Client: What stands out at this site on the YolD-like protein from Gracilibacillus?

Consultant: A phenylalanine on a helix, offering a broad, nonpolar ring for a binder to gather around.

Client: Here is the target: MHNDRGSIKWASLMLPEHVKILRDMWQEDETEAKKEIDEQQLEENAQILAESFFLKKKVAITYYNQNHYKTDHVAIIRIDRYNQTIRVENADLERITIPLENIWTVES

And here is the starting nanobody: QVQLVESGGGLVQPRGSLRLSCAASGFTSPPLFESWYRQAPGKEREMVSTILVSSGRTNYSDSVKGRFTISRDNAKNTVYLHMNSLKPEDTAVYYCNAENIYEEPWGQGTQVTVSS

Structure prediction before any mutation:
Amino acid sequence: MHNDRGSIKWASLMLPEHVKILRDMWQEDETEAKKEIDEQQLEENAQILAESFFLKKKVAITYYNQNHYKTDHVAIIRIDRYNQTIRVENADLERITIPLENIWTVES
Amino acid sequence: QVQLVESGGGLVQPRGSLRLSCAASGFTSPPLFESWYRQAPGKEREMVSTILVSSGRTNYSDSVKGRFTISRDNAKNTVYLHMNSLKPEDTAVYYCNAENIYEEPWGQGTQVTVSS
């Protein structure tokens, strides 16, 4: 018999808590730890970004976005030294701002 | 501390030539861009020329294309502006500027005067 089951023992089949537990497990599987970038890598990335910006040439950027890395092929719209960010435009014409510290690699 | 020191300005006759120099010291990281700007009395500062340090690629404002050449001597950390076919409207204080991901220092400026 399930006297308190709707709240504790049987939440797994009938209660929203079971659905939430499964959803949380799926989101944890998608999470990647953010990698630390040292000064040398930061400067190497900046050189490629500056060249791509100057030449108006698209680049592939692998960057940390919320909880995982993604790679986009983008045009560099602006390099903001003061805020340590870049402004980019992807193939869908979406513009996003990426902190330099979130950029893992840049490939031209 | 980063320092940019311009030199080579002066008085020149129309259609004459000058070479400006900008010597850089004290950078802890290499510059990404080095540029020349100019400001005439009563006018806003305007870009003249820029060089991308990593590749040596250059660009120029329309008003100086074909007359001015920017170049860089990497061994001396010095950028040059070769100015030919000078006109009275080129009269201005010329500033060099450099930029890396940390800072954007400016030189003190050097006066170029083209007499009519």

How do they meet?

Consultant: All structures and outcomes here are computed, with no measurement behind them. Numbering is sequential along each chain, without an antibody scheme.

That phenylalanine is the target's F54, surrounded by binder F33 in CDR1 and T50, L52, R57 and N59 in CDR2. Binder L32 lies along target A46, Q47 and A50, while S29 hydrogen-bonds to target E43. In CDR3, I101 rests against target L42 and bonds through its backbone to target Q84, and E99 and E104 form salt bridges with target R81.

Client: What does F33M/S54R/N100E do to the binder?

Consultant: It is computed to be unfavorable. F33 originally covers target A50 and F54, while binder S54 and N100 only graze target E51 and R81, respectively. The variant has no reliable placement, so its contacts cannot explain the decline.

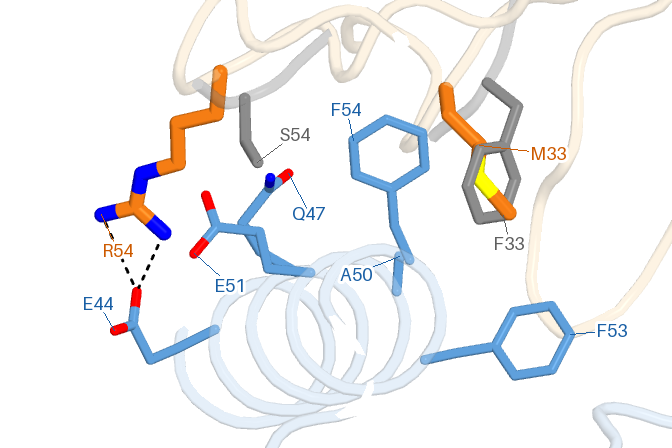
F33M and S54R near target A50, E51 and F54, with old side chains gray, new ones orange and target residues blue. Throughout, dashed lines are the polar contacts of just the one model drawn; the text follows the consensus of the predictions, so the two can differ.

Client: What about S29H/T58V/E104D?

Consultant: This is computed to be about neutral, so the start stays. Histidine replaces the serine bonded to target E43, T58 is peripheral, and aspartate keeps the charge facing target R81 on a shorter arm. The pose is too uncertain to say whether those bonds survive.

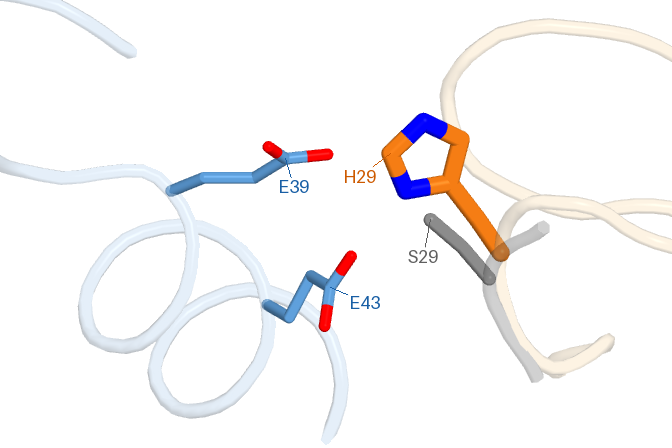
S29H beside target E39 and E43.

Client: And R57D/I101S/E104R?

Consultant: The computed effect is unfavorable. The edits reverse the charge beside target F54 and L55, shrink the nonpolar side chain against target L42, and turn the partner of target R81 positive. Repulsion and lost packing are plausible causes, but there is no dependable pose to check.

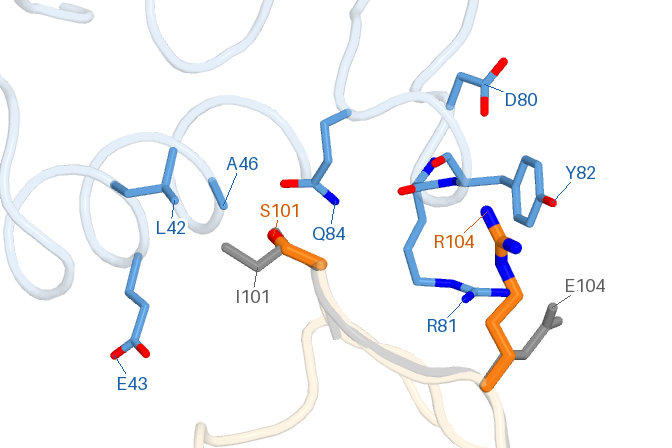
I101S and E104R near target L42, R81 and Q84, with the variant laid onto the earlier design's pose.

Client: How does F33T/R57M/Y102R fare?

Consultant: It too is computed to be unfavorable. Binder F33 and R57 both flank target F54, whereas Y102 only skims target E39, L42, E43 and R81. Threonine may cover too little of the ring, though the variant's position is unresolved and no edit is isolated.

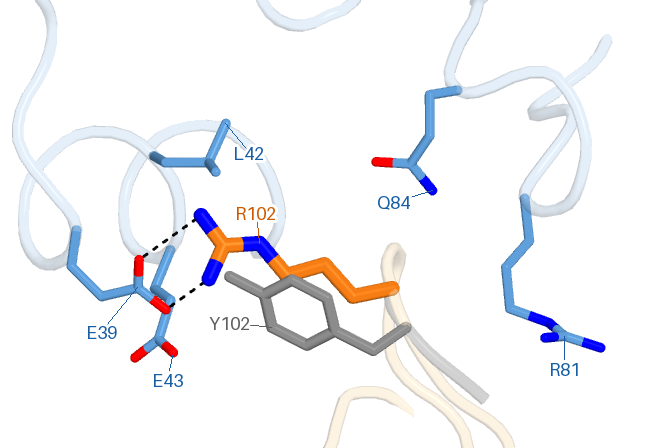
Y102R among target E39, L42, E43, R81 and Q84.

Client: What happens with S29N/S54P/S55H?

Consultant: The result is computed to be unfavorable, leaving the start as the best design so far. S29 supplies the hydrogen bond to target E43, and the other serines sit at the fringe of target E51. Proline could strain CDR2, but without a trustworthy pose that is conjecture.

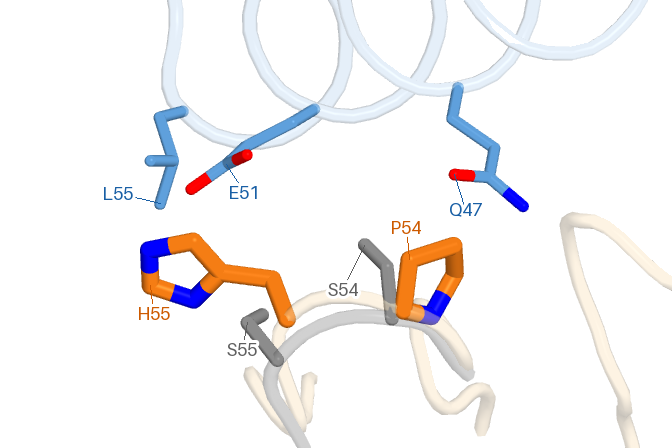
S54P and S55H near target Q47, E51 and L55, with the variant laid onto the earlier design's pose.

Client: What does R57N do?

Consultant: It is computed to be strongly favorable and is carried forward. Asparagine lies against target F54 and L55 just as arginine does, so the contacts alone don't explain the gain. A compact, neutral side chain may suit this nonpolar patch better than a long, flexible, charged one.

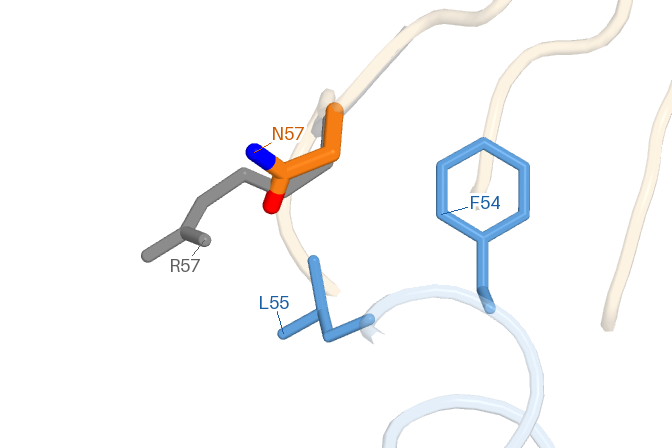
R57N beside target F54 and L55.

Client: What about adding S55L/I101L/Y102R?

Consultant: The computed change is strongly favorable, and all three edits are kept. Binder L55 now leans on target E51, and neighboring S54 gains a hydrogen bond to that glutamate. L101 keeps the backbone bond to target Q84 and the contact with A46, trading target L42 and E43 for L100.

R102 exchanges tyrosine's hydrogen bond and packing with target E43 for a salt bridge with E39. Positive charge suits this acidic stretch, but Y102R also appears in an earlier unfavorable variant, so the credit belongs to the combination.

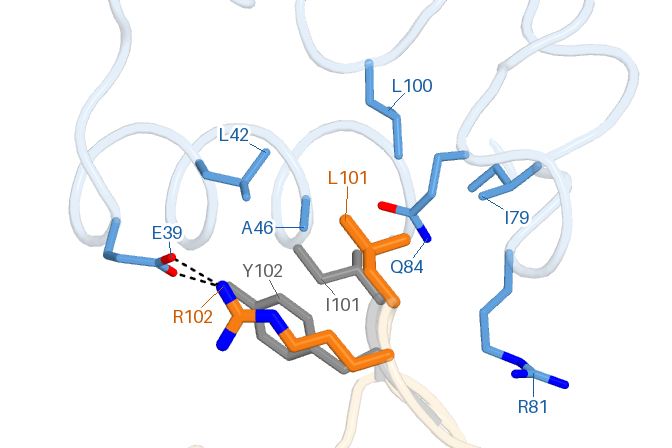
I101L and Y102R near target E39, A46, Q84 and L100.

Client: How does S29Y/F33M/T58L compare?

Consultant: It is computed to be strongly unfavorable. Where S29 now only brushes target E43, tyrosine rests against it and hydrogen-bonds to E39. M33 still meets target A50 and F54, and L58 remains marginal. Binder E104 adds packing against target R81, while L52 loses target A50. That loss may matter, but these contacts hardly explain so large a decline.

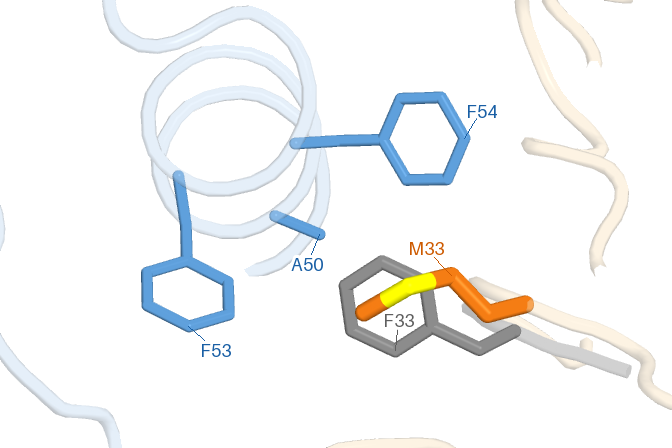
F33M beside target A50, F53 and F54.

Client: And N57Y/T58I/E104W?

Consultant: That combination is computed to be very unfavorable. Y57 still touches target F54 and L55, and I58 stays at the edge, but binder T50 loses F54. Tryptophan lies against target R81 and Y82 in place of the E104 salt bridge, although binder E99 picks up a bridge to R81. Crowding near the ring or the altered charge pairing could be responsible.

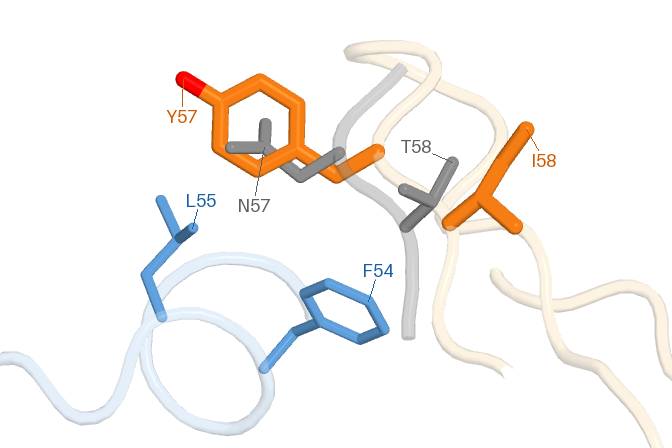
N57Y and T58I near target F54 and L55.

Client: What does P30S change?

Consultant: It is computed to be essentially neutral and is not kept. Neither proline nor serine makes steady contact with the target from this CDR1 position, which fits the result.

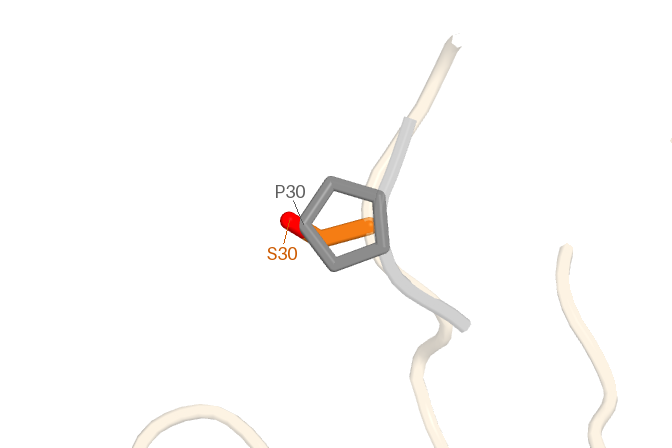
P30S, with no target residue close enough to be drawn.

Client: What about L52I/T58F/E104Q?

Consultant: The computed outcome is strongly unfavorable. Binder L52 spans target A50, E51 and F54, and isoleucine's earlier branch may fit there less well. Phenylalanine adds bulk at the margin, and glutamine removes the charge paired with target R81. With the placement uncertain, these remain possibilities.

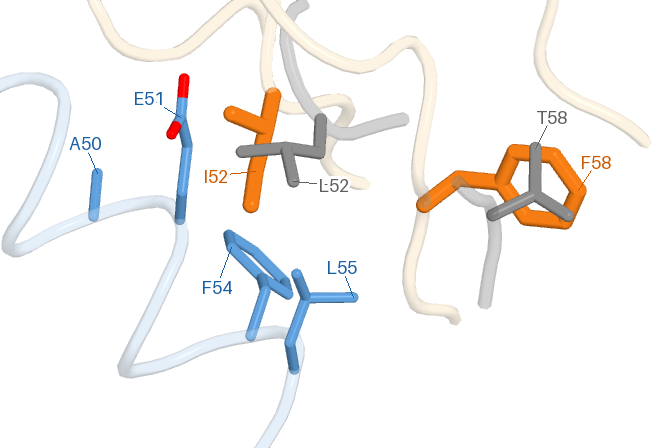
L52I and T58F near target A50, E51, F54 and L55.

Client: How does P31I/N100T/E103S turn out?

Consultant: It is computed to be favorable and becomes the best design so far. Position 31 has no steady target contact before or after, and binder positions 100 and 103 still only graze target R81.

Their neighbors change instead. Binder P30 settles against target E43, R102 gains a hydrogen bond to target Q84, and L101 returns to target L42 while leaving A46 and L100. Binder L52 loses target A50. The benefit may therefore come indirectly, through loop shape.

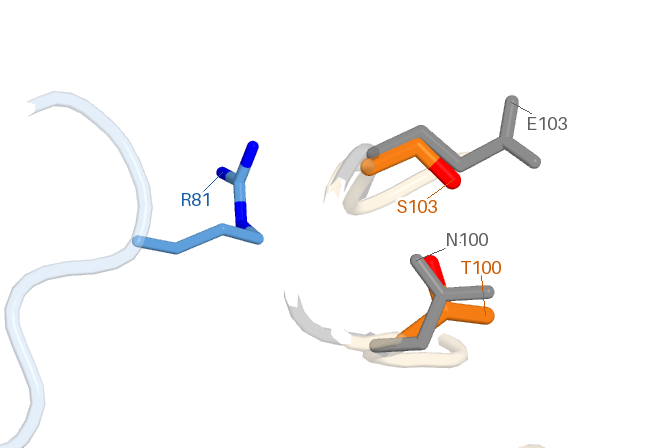
N100T and E103S near target R81.

Client: What happens with S54L/L55H/T58V?

Consultant: This variant is computed to be strongly unfavorable. Binder S54 nestles against target Q47 and E51 and hydrogen-bonds to E51, whereas leucine merely brushes Q47. H55 retains the contact with E51 and adds its own hydrogen bond, and V58 stays peripheral. Binder P30 and L101 also gain contact with target Q47 and A46, respectively. Losing the small serine's close fit may outweigh those additions.

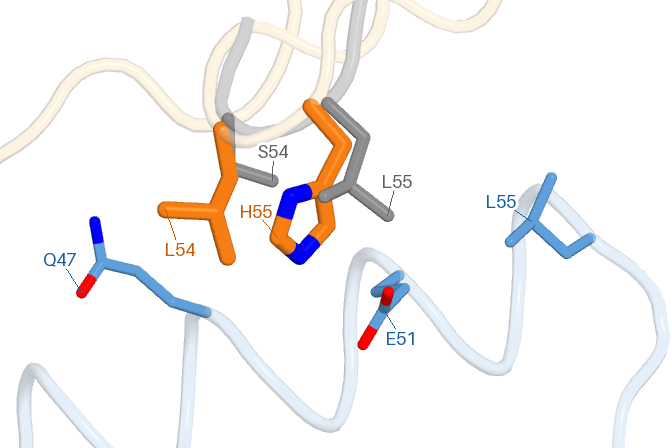
S54L and L55H beside target Q47, E51 and L55.

Client: And P30K/F33I/T58M?

Consultant: The net effect is computed to be about neutral, so the edits are not adopted. K30 trades proline's contact with target E43 for a hydrogen bond to Q47. I33 keeps target F54 but loses A50, and M58 remains marginal. Binder E99 and T100 gain bonds to target R81, while R102 loses its bonds to R81 and Q84, and binder S54 loses its packing against target E51. Gains and losses may simply cancel.

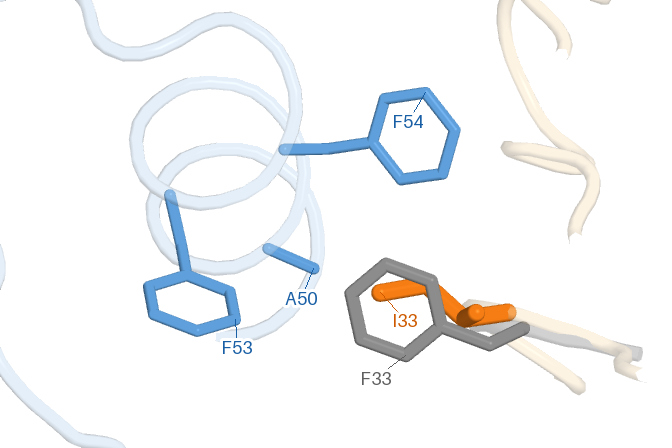
F33I beside target A50, F53 and F54.

Client: What does L32R/F33Y/L52Y do?

Consultant: Its computed effect is strongly unfavorable. The original residues form a nonpolar surface along the target helix from A46 to F54. Charge, hydroxyl groups and extra bulk may suit that surface poorly, though the variant has no credible pose to confirm it.

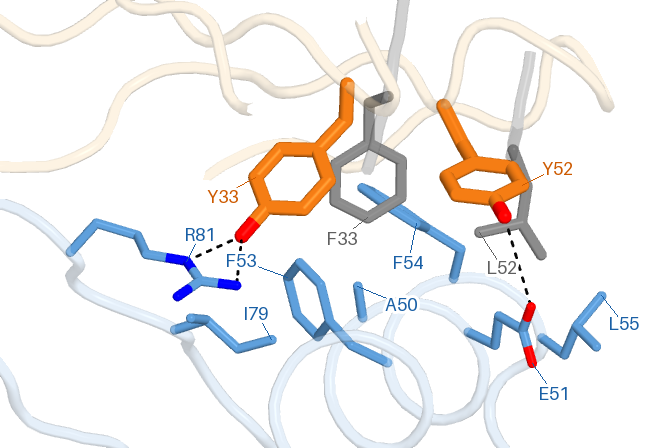
F33Y and L52Y near target A50, E51, F53 and F54.

Client: What about L52G/L101Y/E104K?

Consultant: It is computed to be strongly unfavorable. Glycine removes the side chain against target E51 and F54, tyrosine enlarges the one against target L42 and E43, and lysine reverses the charge facing target R81. Any of these could hurt, and the new contacts cannot be read with confidence.

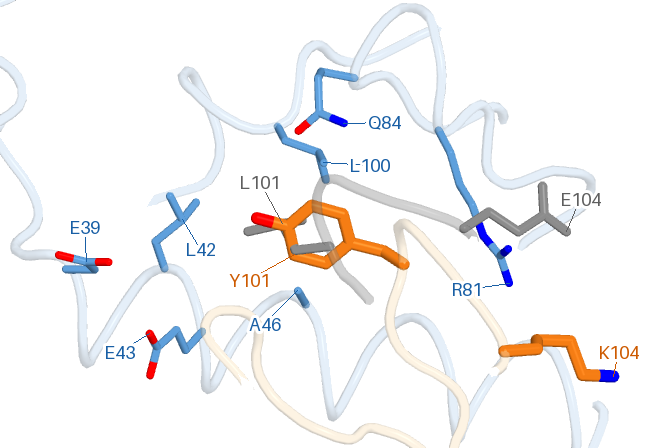
L101Y and E104K near target L42, E43, R81 and Q84.

Client: Which design is best overall?

Consultant: The one combining R57N, S55L/I101L/Y102R and P31I/N100T/E103S. It is computed to be far more favorable than the start, with a confidently predicted interface.

Its sequence is: QVQLVESGGGLVQPRGSLRLSCAASGFTSPILFESWYRQAPGKEREMVSTILVSLGNTNYSDSVKGRFTISRDNAKNTVYLHMNSLKPEDTAVYYCNAETLRSEPWGQGTQVTVSS

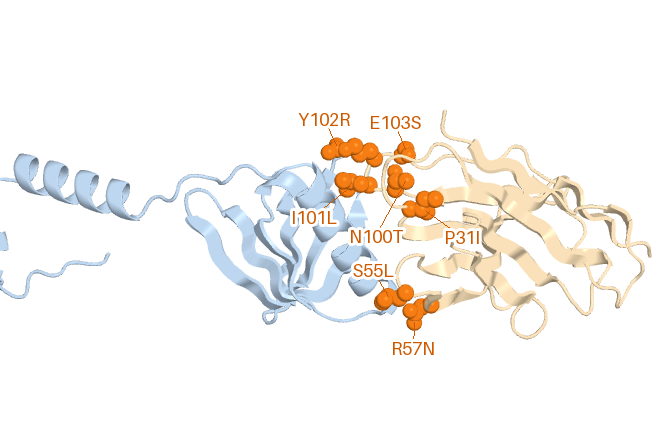
The final complex, with the target pale blue, the binder pale orange and side chains that differ from the start as orange spheres.

Client: So what does this target want from a binder?

Consultant: The predictions favor enclosing target F54 with binder F33, T50, L52, N57 and N59, with nonpolar L32 along the same helix. Compact, neutral asparagine at 57 has the clearest support, since it is the only gain from a lone edit. Beside target E51, they favor a small hydrogen-bonding serine at binder position 54 and leucine at 55, while binder S29 and P30 meet target E43.

In CDR3, they favor leucine at 101 against target L42, with its backbone bonded to Q84, a positive side chain at 102 for target E39, and an acid at 104 for target R81.

The changes to avoid are losing that acid, reshaping binder L52, putting charge at 32 and enlarging binder S54. Each appears only in unfavorable combinations, so its individual cost remains an inference. Extra contacts alone do not ensure better predicted binding.